User: The target is 6-carboxy-5,6,7,8-tetrahydropterin synthase from Bacteroidota.

Target sequence: MSELHITREFRFEGAHALTHYDGKCRHIHGHSYRLMVTVKGEPSLVPGDPKSGMIMDFNDLKKIVTRYIIEPLDHSLMLRQDAPLSRELAQHYDNVIIFDFQPTCEQLVLHIAQILEPVITPPNRLHRVRLYETPTSFAEWVK

Starting minibinder: MKNLRTTIIRHFKEDGIVPLRFLLRRLSEDGKSWEPIKFEEVEFPKDTSDEEGEEVAEEIIKEAQ

Folding the sequences together gives this model.
């Protein structure tokens, strides 16, 4: 039996530094991230339902991802808690996010999935989160 | 219990409010992954201590047990 999915694309700008990395990514630098969020479920067949034929309204998916992911991350500086001067930077710059993990593309995609999974509730289910760090490079979580 | 943990994310904003975001996770039955079970946001003044955030994280764990 085929699975039915819907996907919505989002974009955000973010900066980070990878503490103790042995290459250029140890310096503060930015990416134009592209985020794809996939939900699976069954289309509504309820007569008179204004969302009949939909797994989930694309606008509802937009509101969820925008509130929980895009708004916090867009134009942010993302650092691990042990990054040099992380708390001092937060005193002088707005929109600094401090994690207990290294904010690599892989860890960010996992983090995004972990936030979204409990807020996308049955009968719908988060299926895939894909995060492009560059136009050609991405990490992906699938469940 | 050792099968629950909470990650705290501190997000510093221009308006002097610090949303603390709490991600509660449970260790899977096979012991191989941490599954998310709850996400909460709480707003605090910018000078809220790490200790105050940890107290909230502990209460979240207690409520899930």
């Amino acid at each position: 039996m085929s699975e039915l999915h819907i996907t919505r694309e989002f974009r955000f700008e973010g900066a980070h530094a990878l503490t103790h990395y042995d290459g250029k990514c140890r310096h503060i630098h930015g990416h134009s991230y592209r985020l794809m969020v996939t939900v699976k479920g069954e289309p509504s067949l309820v007569p008179g339902d204004p969302k009949s034929g939909m797994i989930m309204d694309f606008n509802d998916l937009k509101k969820i991802v925008t509130r929980y992911i895009i708004e916090p991350l867009d134009h942010s500086l993302m650092l691990r808690q042990d990054a040099p001067l992380s708390r001092e930077l937060a005193q002088h710059y707005d929109n600094v996010i401090i994690f207990d993990f290294q904010p690599t593309c892989e860890q960010l995609v996992l983090h995004i999935a972990q936030i979204l999974e409990p807020v996308i509730t049955p009968p719908n289910r988060l299926h895939r989160v894909r995060l492009y760090e560059t136009p050609t490079s991405f990490a992906e979580w699938v469940k | 219990m050792k099968n629950l943990r909470t990650t705290i994310i501190r997000h510093f904003k221009e308006d002097g409010i610090v949303p603390l975001r709490f991600l509660l996770r449970r260790l899977s039955e096979d012991g191989k992954s941490w599954e998310p079970i709850k996400f909460e946001e709480v707003e605090f003044p910018k000078d809220t201590s790490d200790e105050e955030g940890e107290e909230v994280a502990e209460e979240i764990i207690k409520e899930a047990q």

All structures and changes in binding here are predictions, not measurements.

Would a variant with valine in place of the binder's His11 be a stronger or a weaker candidate?

Model: Weaker, the predictions suggest. His11, on the binder's first strand, rests against the target's Pro72, Asn95 and Ile97, and hydrogen bonds to Asn95 and the Pro72 backbone. With valine, no reliable bound arrangement emerges. Its short, nonpolar side chain can make neither bond, which may explain the loss. His11 stays.

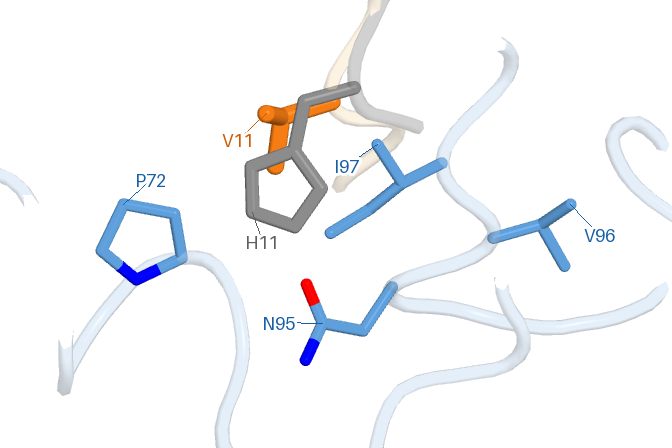
Valine in place of His11, with the old side chain gray, the new one orange, and the target's Pro72, Asn95, Val96 and Ile97 blue. Dashes in these pictures mark polar contacts in a single prediction; the text goes by what most predictions agree on, which may be fewer bonds.

User: Does tyrosine in place of Ile37 give the target a stronger predicted partner than the parent sequence?

Model: No, a weaker one is predicted. Ile37, on the third strand, only grazes the target's Pro118, yet the tyrosine variant cannot be placed on the target with confidence. So slight a contact explains little, though a bulky ring may fit poorly here. The mutation is dropped.

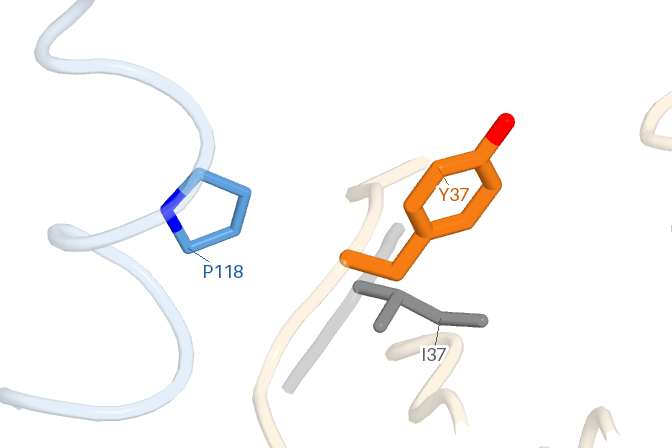
Tyrosine in place of Ile37, with the target's Pro118.

User: Does glutamate in place of Pro19 enhance modelled binding?

Model: Yes, it greatly enhances predicted binding, and this variant becomes the parent sequence. Neither residue makes a lasting target contact. Proline lacks a backbone amide hydrogen and often disrupts sheets, so glutamate may help by making the second strand more regular.

Elsewhere, the binder's Lys46 gains a hydrogen bond to the target's Ala90 backbone and a salt bridge to its Asp94. The binder's Phe12 stops packing against target Val96, while its Glu14 and Arg25 lose hydrogen bonds to target Asp94 and Gln114, respectively.

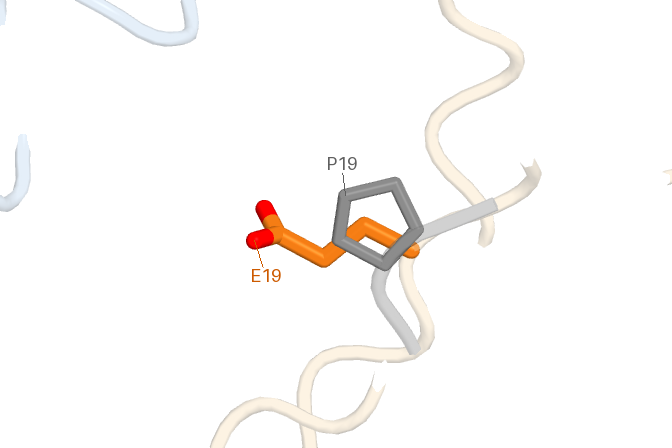
Glutamate in place of Pro19, with no target residue near enough to draw.

User: Would threonine in place of Ile9 make a stronger or a weaker candidate?

Model: Stronger, by prediction, and the mutation is carried forward. Ile9, on the first strand, lies against the target's Phe99 and His111. Threonine keeps only the Phe99 contact, while the binder's Arg25 regains its hydrogen bond to target Gln114. Threonine retains the branched shape that suits strands, and its smaller, more polar side chain may sit more comfortably here.

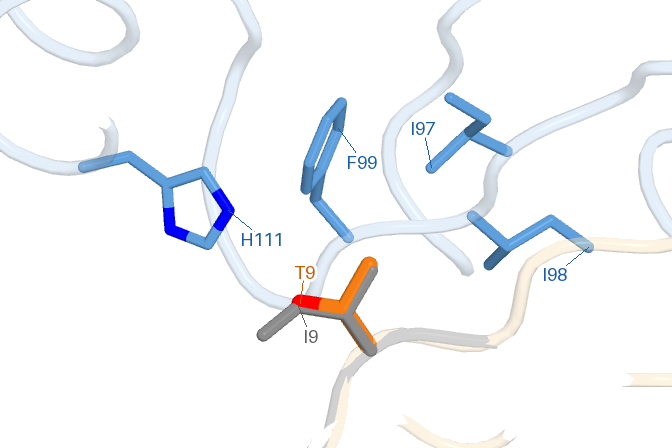
Threonine in place of Ile9, with the target's Ile97, Ile98, Phe99 and His111.

User: Is a stronger partner expected with valine in place of Glu14 and alanine in place of Lys38?

Model: No, a weaker one is expected, so neither is kept. On the first strand, valine preserves Glu14's packing against the target's Asp94 and removes a close pairing of negative charges. On the third, alanine brushes target Pro118 just as lysine does. These contacts don't explain the decline, and neither mutation can be blamed alone.

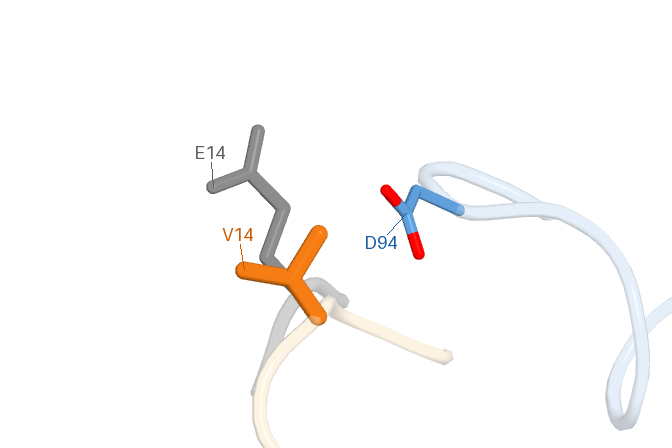
Valine in place of Glu14, with the target's Asp94.

User: Does serine in place of Thr7, together with glutamate in place of Arg25, enhance predicted binding?

Model: Yes, computed binding improves, and both join the parent sequence. Position 7, on the first strand, only skims the target's Asp100 with either residue. On the second strand, Glu25 trades arginine's hydrogen bond to target Gln114 for a faint touch, and the binder's Lys46 loses its salt bridge to target Asp94. The contacts offer no reason for the gain, and the credit belongs to the pair.

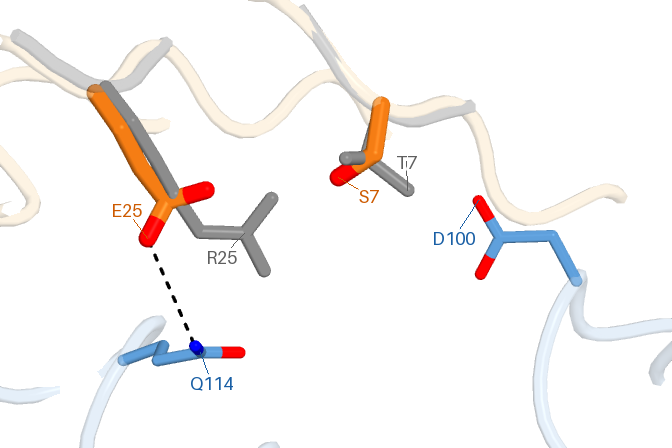
Glutamate in place of Arg25 and serine in place of Thr7, with the target's Asp100 and Gln114.

User: Would phenylalanine in place of Arg21 be a stronger or a weaker candidate?

Model: Weaker, as modelled, so arginine stays. From the second strand, Arg21 hydrogen bonds to the backbone of the target's Tyr68 and leans on its Pro72. Phenylalanine lies against target His111 and Ile115 instead, while the binder's His11 and Phe39 add packing with target Asn95 and Val119, respectively. The extra packing brings no net benefit, perhaps because this position prefers a polar side chain.

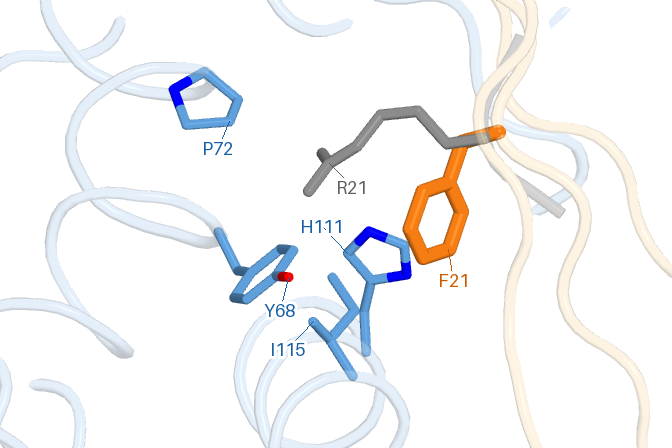
Phenylalanine in place of Arg21, with the target's Tyr68, Pro72, His111 and Ile115.

User: Does valine in place of Asp50 give the target a stronger predicted partner?

Model: No, the prediction is a weaker one, and the parent sequence stands. Asp50, in the binder's helix, forms a salt bridge with the target's Arg87, whereas valine holds no stable contact. That arginine also loses its packing with binder Phe12 and is no longer near the like charge of binder Arg10, although binder His11 gains packing with target Asn95. The aspartate plausibly both offsets Arg87's charge and holds it against Phe12.

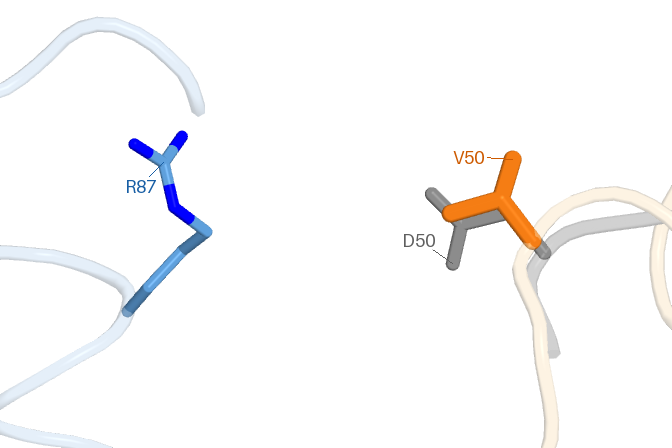
Valine in place of Asp50, with the target's Arg87.

User: Does valine in place of Ile37 enhance computed binding?

Model: No, predicted binding is essentially unaltered, and isoleucine stays. Both residues just graze the target's Pro118. Set beside the tyrosine result, this suggests that the position accepts a compact, branched side chain more readily than a large ring.

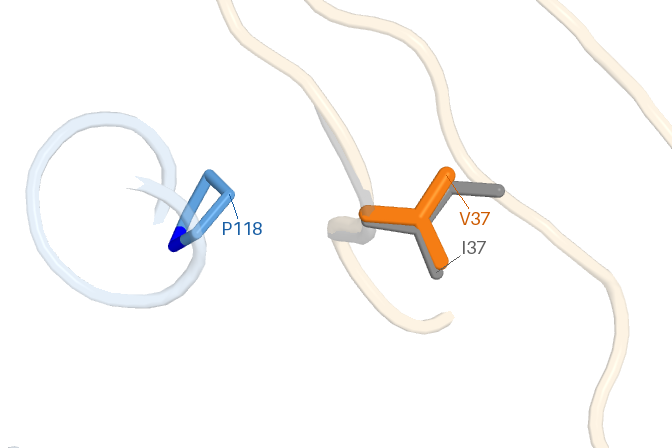
Valine in place of Ile37, with the target's Pro118.

User: Would lysine in place of Glu25, plus leucine in place of Phe39, make a stronger or a weaker candidate?

Model: Neither; it is predicted to be equivalent and is not adopted. Lys25 restores a hydrogen bond to the target's Gln114. On the third strand, the smaller Leu39 keeps phenylalanine's contact with target Tyr68 but loses Ile115. The binder's Arg21 also shifts its packing from target Pro72 to Tyr68, nearing the positive charge of target Arg67. Gains and losses may cancel, or each may be minor.

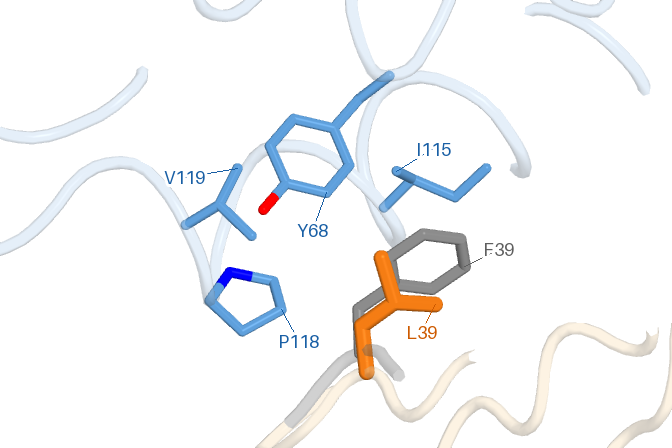
Leucine in place of Phe39, with the target's Tyr68, Ile115, Pro118 and Val119.

User: Is a stronger partner predicted with phenylalanine in place of Arg21 and lysine in place of Phe44?

Model: No, a far weaker one is predicted, and both are dropped. Phe21 keeps contact with the target's Pro72 but loses the hydrogen bond to its Tyr68 backbone. Binder His11 gains packing with target Asn95, and binder Lys46 a salt bridge to target Asp94. Position 44, on the third strand, has no persistent target contact either way. The pair fares worse than Phe21 alone, so Phe44 may support the binder's own fold in a way that charged lysine cannot.

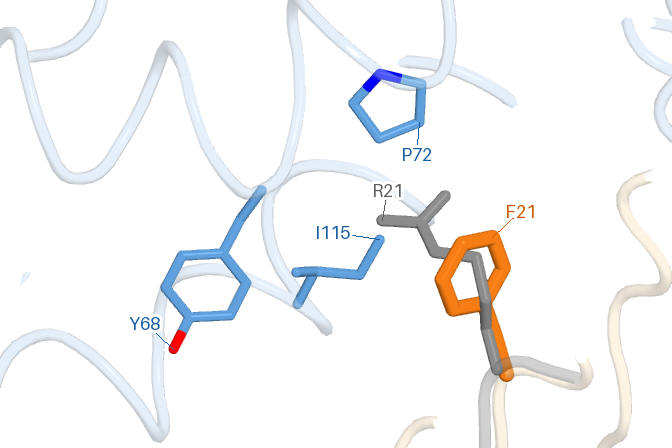
Phenylalanine in place of Arg21, with the target's Tyr68, Pro72 and Ile115.

User: Does alanine in place of Val42 enhance modelled binding?

Model: No, modelled binding is about the same, so valine remains. Neither residue engages the target steadily from this third-strand position. The binder's Lys46 regains its salt bridge to target Asp94, while its Phe12 loses packing with target Arg87, with no evident net effect.

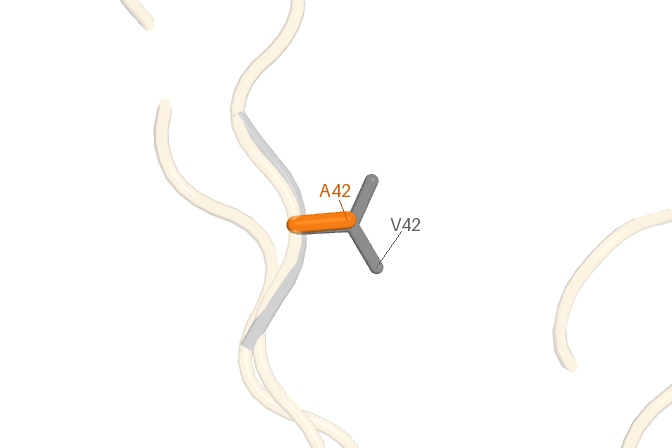
Alanine in place of Val42, with no target residue near enough to draw.

User: Would arginine in place of Lys46 be a stronger or a weaker candidate?

Model: Neither; the two look equivalent in the predictions, and lysine stays. From a binder loop, both hydrogen bond to the target's Ala90 backbone. Arginine exchanges packing against target Gln91 for a salt bridge to target Asp94. Salt bridges exposed to water often add little, which may be the case here.

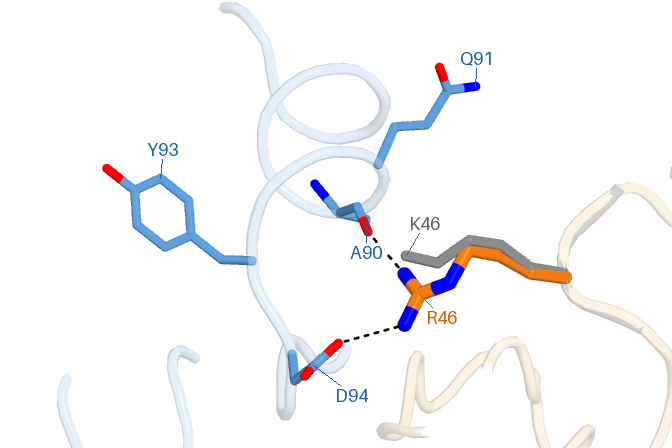
Arginine in place of Lys46, with the target's Ala90, Gln91, Tyr93 and Asp94.

User: Does tyrosine in place of Lys38 give the target a stronger predicted partner?

Model: No, an equivalent one is computed, leaving the parent sequence unchanged. Like lysine, tyrosine makes only glancing contact with the target's Pro118, so the ring apparently finds no useful surface to cover.

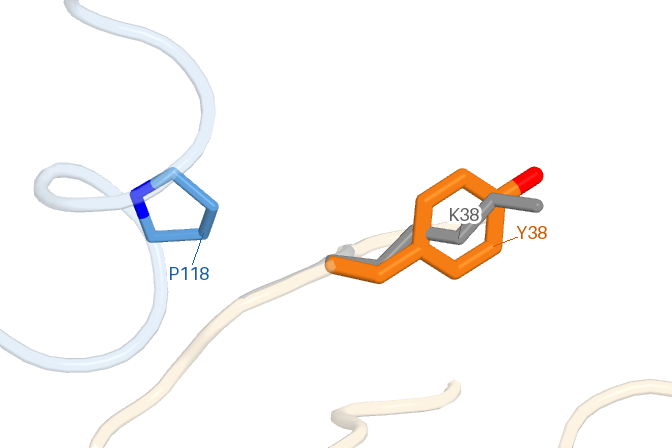
Tyrosine in place of Lys38, with the target's Pro118.

User: Is phenylalanine in place of Glu35 expected to enhance binding?

Model: No, expected binding is much the same, and glutamate is retained. In the parent sequence, this third-strand residue scarcely reaches the target's Lys143, and phenylalanine makes no consistent contact. Neither the charge nor the ring seems to contribute much.

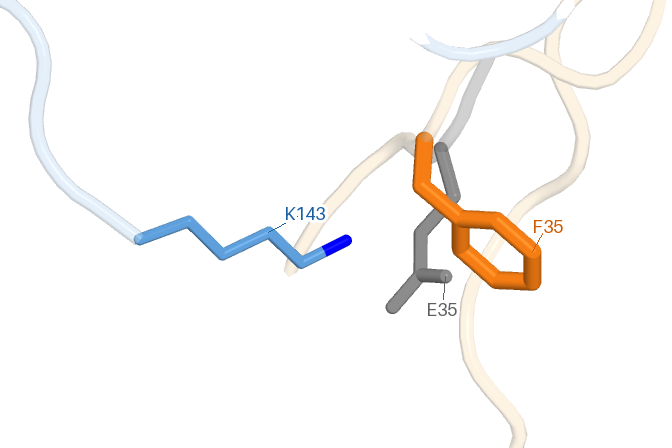
Phenylalanine in place of Glu35, with the target's Lys143.

User: Would glutamine in place of Arg21, with serine in place of Lys46, make a stronger or a weaker candidate?

Model: Neither; it is modelled as equivalent and is not carried forward. Gln21 loses the hydrogen bond to the target's Tyr68 backbone and only brushes its Pro72. Ser46 gives up lysine's contacts with target Ala90 and Gln91, while binder His11 gains packing with target Asn95. Both lost hydrogen bonds thus seem dispensable, and polarity may matter more at position 21 than any particular bond.

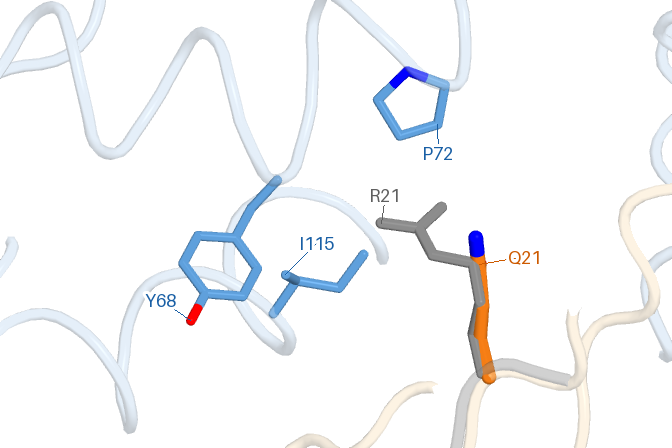
Glutamine in place of Arg21, with the target's Tyr68, Pro72 and Ile115.

User: Does valine in place of Arg21 give the target a stronger predicted partner?

Model: No, a weaker one is predicted, so arginine stays. Valine loses the contacts with the target's Tyr68 and Pro72 and only skims its Ile115. Binder His11 and Phe39 again add packing with target Asn95 and Val119. With glutamine tolerated in a paired variant, the likeliest reading is that nonpolar residues, large or small, suit this position poorly.

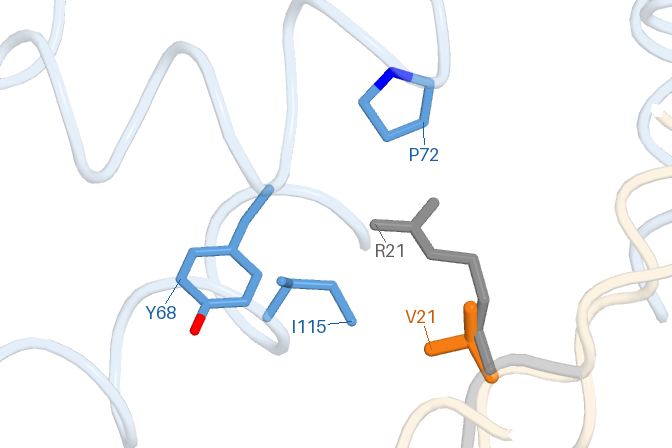
Valine in place of Arg21, with the target's Tyr68, Pro72 and Ile115.

User: Which design is best overall?

Model: It has serine in place of Thr7, threonine in place of Ile9, glutamate in place of Pro19 and glutamate in place of Arg25. It is predicted to be far better than the starting design, and its interface is modelled with confidence.

Its sequence: MKNLRTSITRHFKEDGIVELRFLLERLSEDGKSWEPIKFEEVEFPKDTSDEEGEEVAEEIIKEAQ

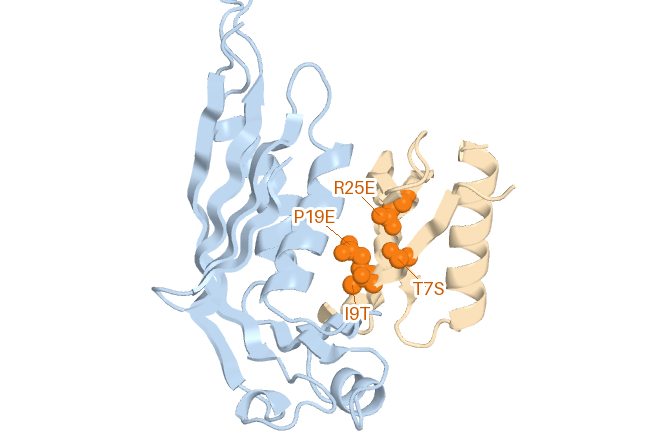
The final complex, with the target pale blue, the binder pale orange and the side chains that differ from the start as orange spheres.

User: What does this target want from a binder?

Model: The predictions favor a first strand that pairs with the target's own, with backbone hydrogen bonds from binder Arg10 and Phe12 to target Asn95, Val96 and Ile98. Along it, they prefer threonine to isoleucine at position 9, and a histidine at 11 that both packs and hydrogen bonds. The ring of binder Phe12 covers target Arg87, Ala90 and Ile98, with an acidic residue favored at binder position 50 to meet that arginine.

Against the target's helices, the best model has the binder's nonpolar Leu23, Pro36 and Phe39, a polar residue at 21, and a salt bridge from Glu41 to target Arg67. Binder positions 10, 12, 23, 36 and 41 are never varied, so their roles rest on modelled contacts alone.

The predictions argue against valine at binder position 11 or 50, nonpolar residues at 21, tyrosine at 37 and probably lysine at 44. They also strongly favor glutamate over proline at 19, which suggests that a well-formed sheet matters even where it doesn't touch the target.